The target was TorR, the OmpR-family two-component response regulator of the torCAD operon, from Pseudomonadota.

Target sequence: MTTFDPIKTRENPNILSAAHSLLVVDDDPMTCTRVKAYFEREGYCVRVAANGDEMWDCLRQHPTDVVLLDIGLPGRDGLELARELRAHNASIGLILVTGRNDDIDKIVGLESGADDYVTKPFNARELLARVKIVLRRLRPVSAAGVSGLQRKLGQWTLDLAQRKLTAANGHQEILTRGEFDLLAALARHLGTAVERERLMQQVFHRSWDPSDRTVDVLVARLREKMEKDPRHPELIVTVRGVGYLLADNAAS

Starting minibinder sequence: NMSKEEMIEILKYIKGEMSEVKDFMDMAIYLYEEEGDKKGFKGVLETIKDEIKDIEELFDKLLENL

The predicted pose of the binder on its target:
């Protein structure tokens, strides 16, 4: 389990002019064919896998930027596969395909480190837009440590270009795309509450309704990473009836 | 004081953020045409506005250090 080597990345400077690569993991041949045809017309290199074993074979053999993973795969638990993939590679883009009425699977998938999701039936144009957003996370164009691109958040420093969070003692936390974007949205409005609906729109580009716990789940995960005591948060604070704020305590 | 190297890195970052604005415009078009989702459409426009404000802030920082 822990002996599986990291998969290749596109950061290799010898890969000039290479197209972005997408791996579609879905047992439905029609879905694979439609997504492959659409994305190839958009200039992507697309491979398909019908199951987890084929997924891992592809990942070992070929650099992959984004995986589109159908969690409804037969035989193997797709959410377990998502969890395994994220544990193996924190950098690869992961987008889940969920069923129309699988709100629980959406939440668990995001808790497992997925960067985004689409619900069947999905529009390939929507998927392309979401893939582009996830890809931006993979290729920082600026060097790390540029002071004008850093934000002090309590005892943490957020590097906007590298999308990394570093504690005062040097410990780094690895954030999913959603976690990073949520934290950045709160930081943009330091000390001021941001409504859950606005956070949902800024992070996932979807409408929100009061029964949707997506934002609350991501906040809980950020608290586990950043708060001294997540049960008594001092940095990411709930504003009852409104949403969340990031406390303005960086200045002393 | 901001070095020339730091200014270049900030400019690279701004260029990336401008590309992101274009991607959000594509998302806004999708929400308008395919979903009819007025709240989602407005939300993406607010995201674009916020990102442009971030870019303006970085430009102001660059100008202050020239």
């Amino acid at each position: 389990m822990t002996t599986f080597d990291p998969i290749k990345t596109r950061e290799n400077p010898n890969i000039l002019s290479a197209a972005h690569s997408l791996l579609v993991v879905d047992d439905d041949p029609m879905t694979c064919t439609r997504v492959k045809a659409y994305f190839e017309r958009e200039g992507y290199c697309v491979r398909v896998a019908a199951n987890g074993d084929e997924m891992w074979d592809c990942l070992r053999q070929h650099p992959t930027d984004v995986v589109l993973l159908d969690i409804g795969l037969p035989g193997r638990d797709g959410l377990e596969l998502a969890r395994e993939l994220r544990a193996h590679n924190a950098s690869i883009g992961l987008i889940l395909v969920t069923g129309r009425n699988d709100d629980i699977d959406k939440i668990v998938g995001l808790e497992s480190g997925a960067d985004d999701y689409v619900t069947k039936p999905f529009n390939a144009r929507e998927l392309l837009a979401r893939v582009k957003i996830v890809l931006r996370r993979l290729r920082p164009v600026s060097a790390a440590g540029v002071s004008g691109l850093q934000r002090k958040l309590g005892q943490w420093t957020l590097d906007l270009a590298q999308r990394k969070l570093t504690a005062a003692n040097g410990h780094q936390e690895i954030l999913t795309r959603g976690e990073f974007d949520l934290l950045a949205a709160l930081a943009r409005h330091l000390g001021t509450a941001v409504e859950r609906e606005r956070l949902m729109q800024q992070v996932f580009h979807r409408s929100w309704d009061p029964s949707d716990r997506t934002v609350d789940v991501l906040v809980a995960r950020l608290r586990e990473k950043m708060e001294k005591d997540p049960r008594h948060p001092e940095l990411i604070v709930t504003v009852r009836g409104v949403g969340y704020l990031l406390a303005d305590n960086a200045a002393s | 004081n901001m070095s020339k190297e730091e200014m270049i890195e900030i400019l690279k970052y701004i260029k990336g953020e401008m590309s992101e604005v274009k991607d959000f415009m594509d998302m806004a078009i999708y929400l308008y045409e395919e979903e009819g989702d007025k709240k989602g459409f407005k939300g993406v426009l607010e995201t674009i506005k916020d990102e442009i404000k971030d870019i303006e802030e970085l430009f102001d920082k660059l100008l202050e250090n020239l």

All structures and outcomes here were computed predictions, with no affinity measured.

The first candidate was E20G+T47S+D50N. (Positions up to 66 are the binder's; higher numbers are the target's.) E20, in the binder's first helix, formed a salt bridge with R136. In its second helix, T47 grazed Q201 and Q202, while D50 touched R188, paired with R198 and hydrogen-bonded to Q202. For this variant, the predicted strength of binding persisted, and the starting design remained the parent sequence. Both salt bridges vanished, so neither appeared indispensable.

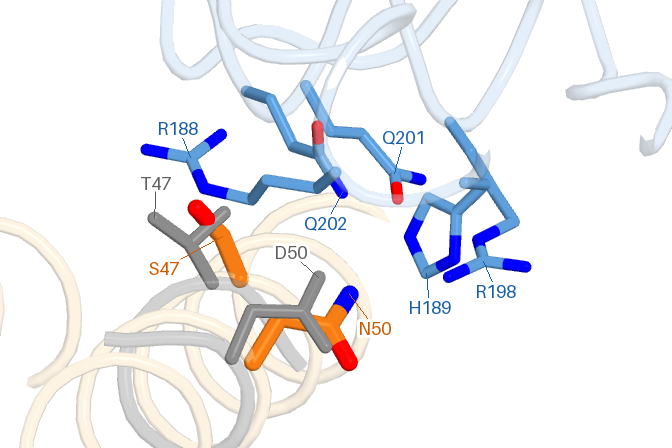
D50N and T47S near target R188, R198, Q201 and Q202, with old side chains gray, new ones orange and target residues blue. Dashes in these pictures mark polar contacts in a single prediction; the text follows the consensus of the predictions, so the two can differ.

In E9R+I29D+K39F+K61Q, the original E9 lay against the target's S142, A143 and V146, K61 sat near R151, and I29 and K39 made only glancing contact. With these replacements, the binder was predicted to hold the target far less firmly. No reliable pose emerged, leaving the cause unclear.

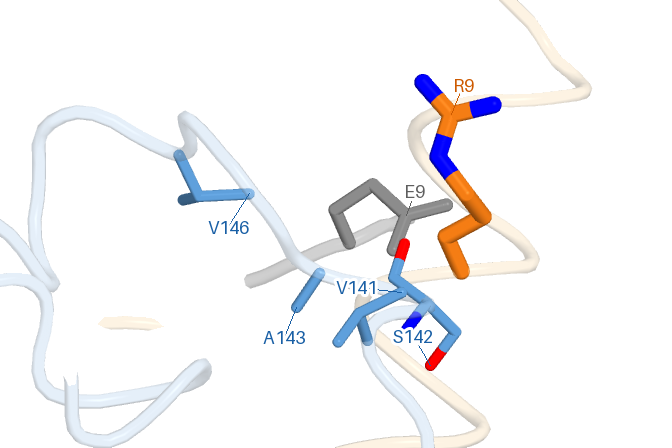
E9R near target V141, S142, A143 and V146.

E20D+E46D shortened two acids, one paired with R136 and one brushing R198. Modelled binding showed essentially no change from the parent sequence, which was retained. D20 kept the salt bridge, and D46 had little contact to lose.

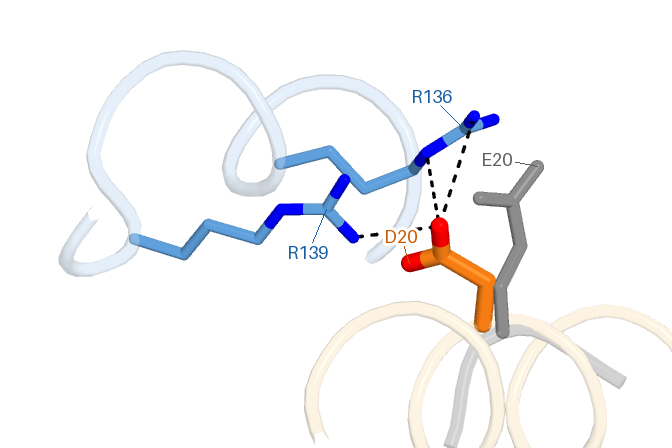
E20D near target R136 and R139.

E6D+K61R altered E6, which hydrogen-bonded to the target's S147, and K61, near the similarly charged R151. The predicted affinity fell. R61 reached the G148 backbone but remained close to R151. D6 rested on V146, perhaps too short to reach S147, and binder E9 and Y13 lost backbone hydrogen bonds to S142.

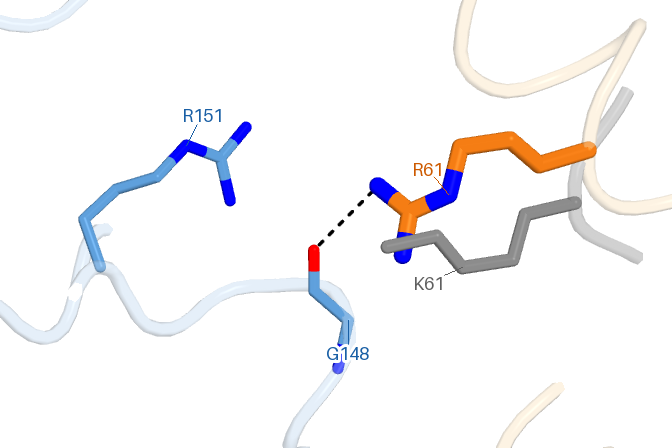
K61R near target G148 and R151.

E6N changed that same partner of S147 alone. For this variant, the computed strength of binding shrank. N6 also settled on V146, and hydrogen bonds to S142 and A143 disappeared. Glutamate's reach probably helped position the binder along this target loop.

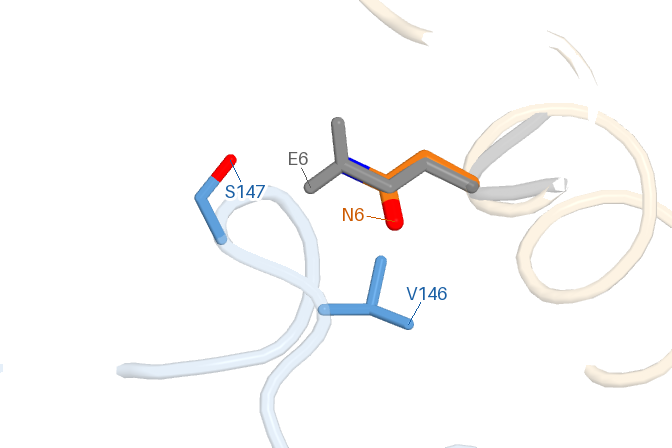
E6N near target V146 and S147.

E9V+M27L+Y30F spanned the first helix, where E9 hydrogen-bonded to S142 and A143, M27 lay against R130 and H205, and Y30 against N123 and E126. The binder was predicted to hold the target about as firmly, so the parent sequence stayed. V9 touched S142 and V146, L27 touched A129 and H205, and F30 kept the tyrosine's partners. Nonpolar packing may have offset the lost hydrogen bonds.

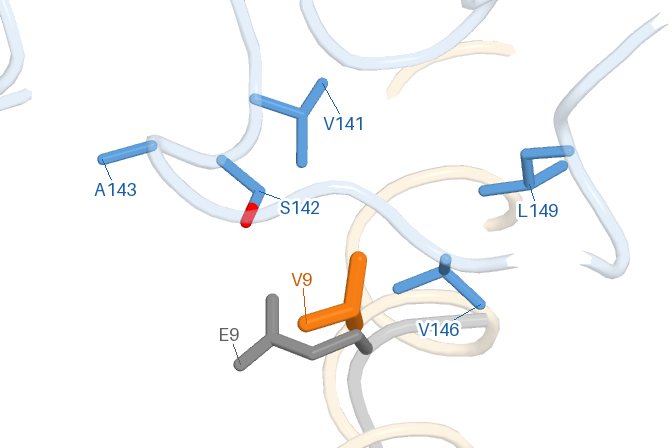
E9V near target V141, S142, A143, V146 and L149.

E6V+E46F+D50R replaced the acids facing S147 and R198. The prediction was a large regression from the parent sequence, without a dependable pose. Arginine at 50 could have been repelled by target R188 and R198, though its effect was not isolated.

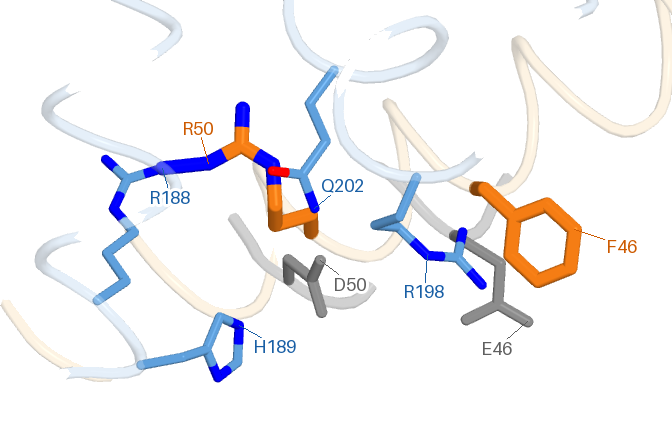
D50R and E46F near target R188, R198 and Q202.

T47N changed a second-helix residue that only skimmed Q201 and Q202. The predicted affinity rose, and this candidate became the parent sequence. N47 hydrogen-bonded to the target's R198, H205 and Q201 backbone and rested against Q202. An amide reaches farther than threonine's hydroxyl and both donates and accepts hydrogen bonds, which likely suited this polar patch.

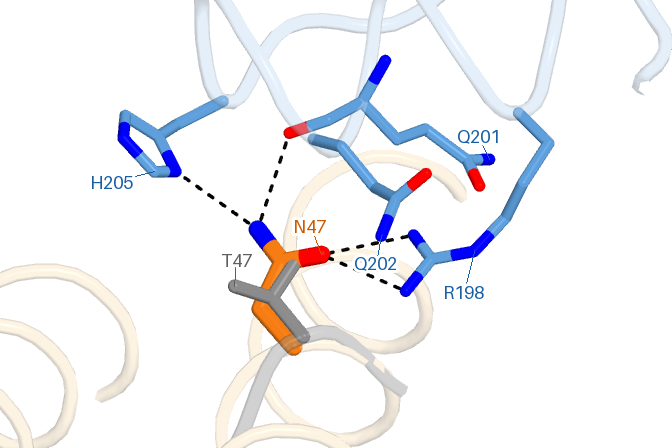
T47N near target R198, Q201, Q202 and H205.

Next came M27E+G40A+E46Q+D50K. M27 touched A129, R130 and H205, D50 paired with R198, and G40 and E46 were marginal. The computed strength of binding shrank sharply, and no trustworthy pose was found. Charge in a packing site, or lysine facing arginines, might have been responsible.

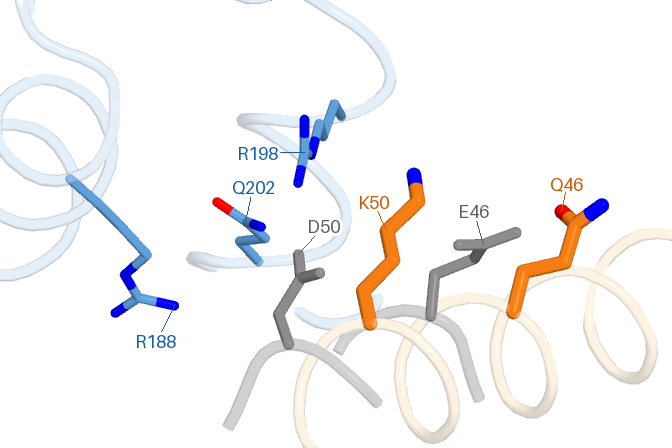
D50K and E46Q near target R188, R198 and Q202.

K12E+N47D altered K12, which leaned on V141, and N47, with its hydrogen-bond network. The binder was predicted to hold the target much less firmly. D47 formed a salt bridge with R198, but E12 lost contact, and binder E6 and E9 lost hydrogen bonds to the target's loop. Either replacement could have been costly, despite the new charge pair.

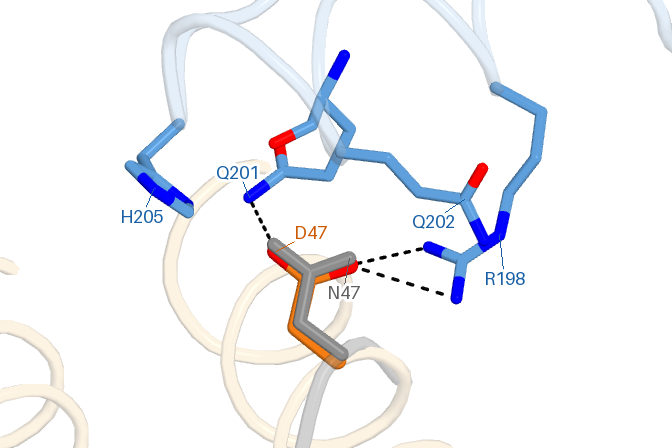
N47D near target R198, Q201, Q202 and H205.

G43S added a side chain where the second helix passed R198 and Q201 with little contact. Modelled binding regressed from the parent sequence. S43 pressed against Q201, while binder K39 lost a salt bridge to E197 and D50 left R188. Even serine may have nudged the helix out of place.

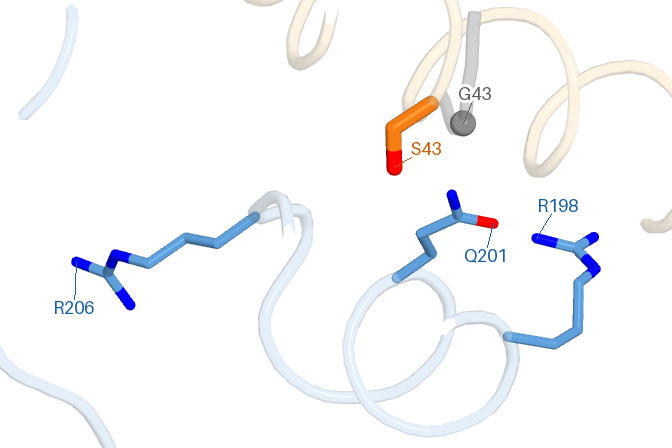
G43S near target R198, Q201 and R206.

E9V+M27L+Y30F+E51L revisited the first-helix residues facing S142, H205 and E126 and added E51, which had no lasting target contact. The predicted affinity rose, and all four replacements entered the parent sequence. V9 and F30 packed as they had earlier, L27 also reached I133, and L51 made no steady contact. The contacts did not explain the gain; both N47 and L51 distinguished this candidate from the earlier neutral one.

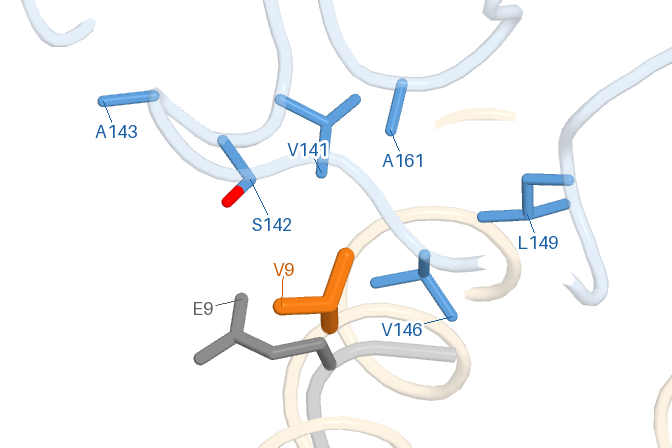
E9V near target V141, S142, V146 and L149.

In Y13F+D23Q+K39R, Y13 had rested on V141, L149 and L160, D23 had touched K132 and paired with R136, and K39 had grazed E197. The computed strength of binding shrank. F13 traded V141 for A161, and R39 paired with E197, but neutral Q23 lost the R136 salt bridge, one plausible cause.

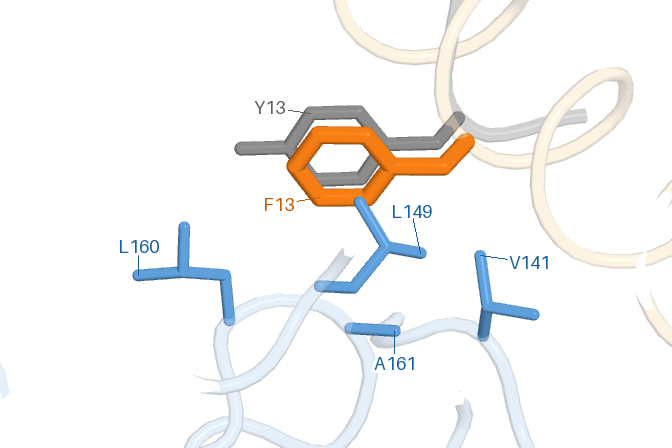
Y13F near target V141, L149, L160 and A161.

L31Y+Y32L+V44T changed L31 and V44, both just brushing H205, and Y32, which had no steady contact. The binder was predicted to hold the target more firmly, making this the parent sequence. Y31 hydrogen-bonded to R130 and the H205 backbone, while L32 and T44 made little or no contact. Tyrosine's long reach and hydroxyl offered the likeliest explanation, although it was not tested alone.

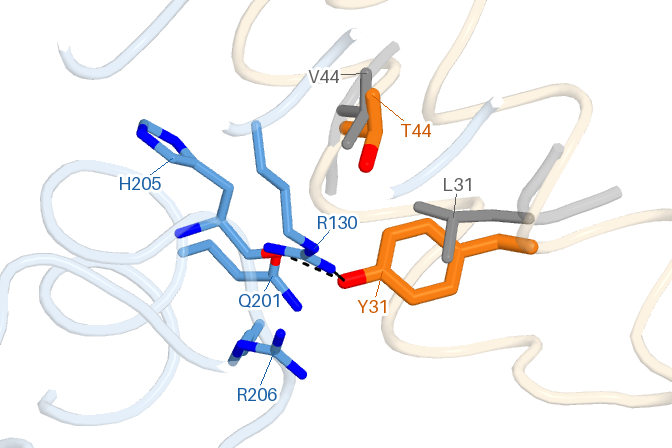
L31Y and V44T near target R130, Q201, H205 and R206.

Y13E+D23N+L27I+D50Q affected Y13 on the L149 patch, L27 against R130, and the acids paired with R136 and R198. The prediction was a steep regression from the parent sequence. The binder adopted a different pose, with E13 and Q50 out of contact and I27 on E126 and A129. Removing an aromatic anchor and two salt bridges together was probably too much.

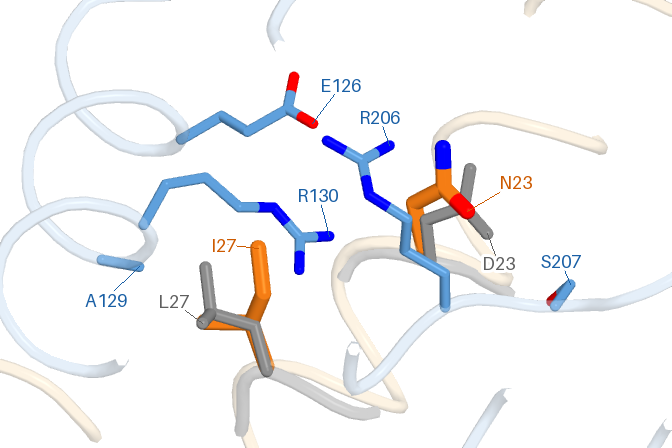
D23N and L27I near target E126, A129, R130, R206 and S207, with the old binder overlaid on the new pose.

S19E lengthened a first-helix residue that scarcely reached R136. The predicted affinity fell. E19 lay against R136 without forming a salt bridge, while binder D54 lost its pairing with R188 and K39 its hydrogen bond to Q201. Here the added acid apparently gained too little to offset those losses.

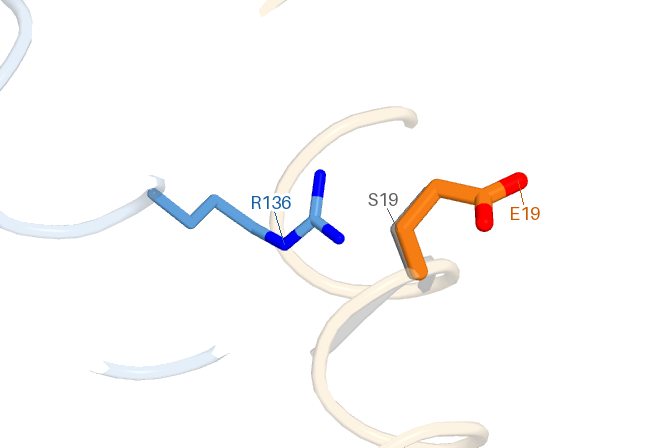
S19E near target R136.

S19E+F24A combined that replacement beside R136 with trimming F24, which sat against I133 and H205. The computed strength of binding grew, and the pair joined the parent sequence. A24 hardly touched the target, but E19 and E20 now both paired with R136, and E20 reached I133 and H205. Since S19E alone had been unfavorable, F24A made the difference, probably by clearing room for the acids to engage.

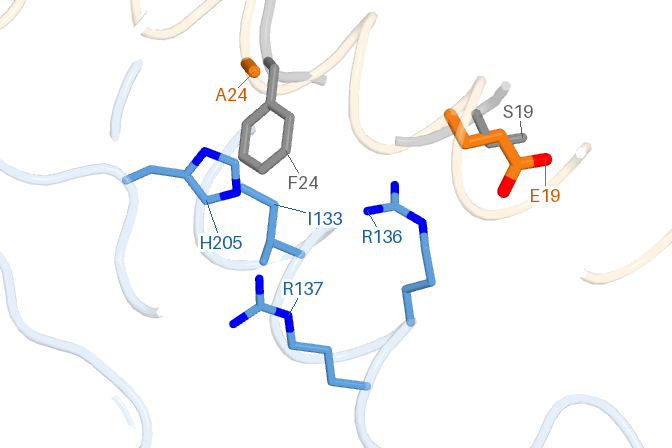
F24A and S19E near target I133, R136, R137 and H205.

A24D+L27E+F30E+G40P changed L27, packed against E126, A129, R130 and H205, and F30, against N123 and E126, along with the marginal A24 and G40. The binder was predicted to hold the target far less firmly. E27 retained only H205, E30 turned to a salt bridge with R125, and E20 left I133 and H205. Lost nonpolar packing likely hurt, and proline may have strained the second helix.

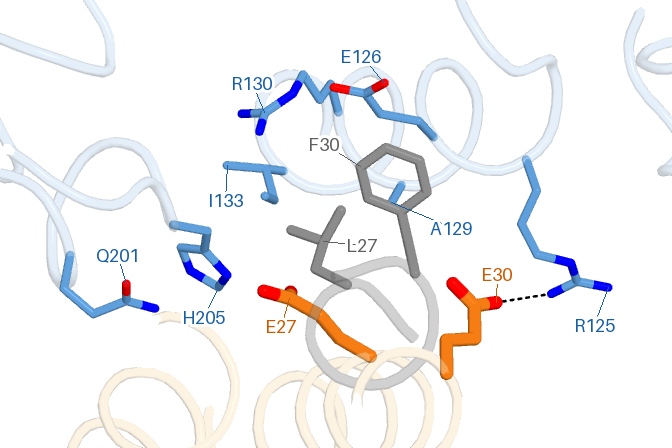
L27E and F30E near target R125, E126, A129, R130, I133 and H205.

The best design was therefore the S19E+F24A candidate, predicted to bind far better than the start, with a confidently modelled interface. It carried E9V+S19E+F24A+M27L+Y30F+L31Y+Y32L+V44T+T47N+E51L.

Final sequence: NMSKEEMIVILKYIKGEMEEVKDAMDLAIFYLEEEGDKKGFKGTLENIKDLIKDIEELFDKLLENL

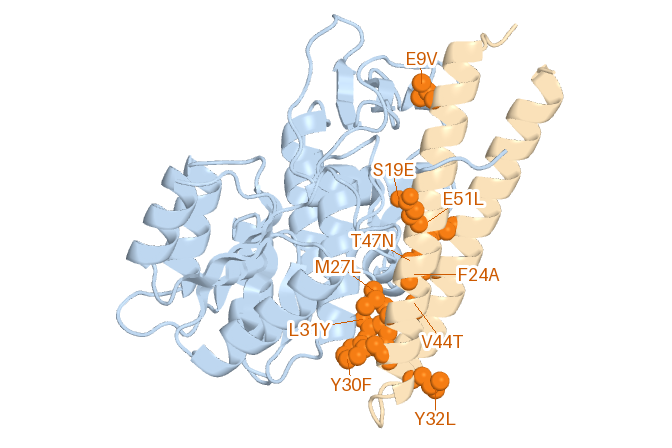
The final complex, with the target pale blue, the binder pale orange and side chains differing from the start as orange spheres.

Against this target, the predictions favored a first helix with glutamate at 6 for S147 and packing side chains V9, I10 and Y13 along the target's V141 to L149 loop and L160. They favored acids at 19, 20 and 23 around R136, the one at 19 helping only alongside a small residue at 24. Farther along, L27 and F30 supplied packing near E126, and Y31 linked R130 and H205. On the second helix, they favored glycine at 43 and asparagine at 47 for Q201, Q202 and H205, with aspartate at 50 facing R198, although asparagine was tolerated there.

The predictions argued against shortening E6 or enlarging G43. Less certainly, because these changes came in groups, they disfavored positive charge at 50, acids at 13, 27 or 30, and neutralizing D23. A new salt bridge alone did not ensure better predicted binding when contacts elsewhere were lost.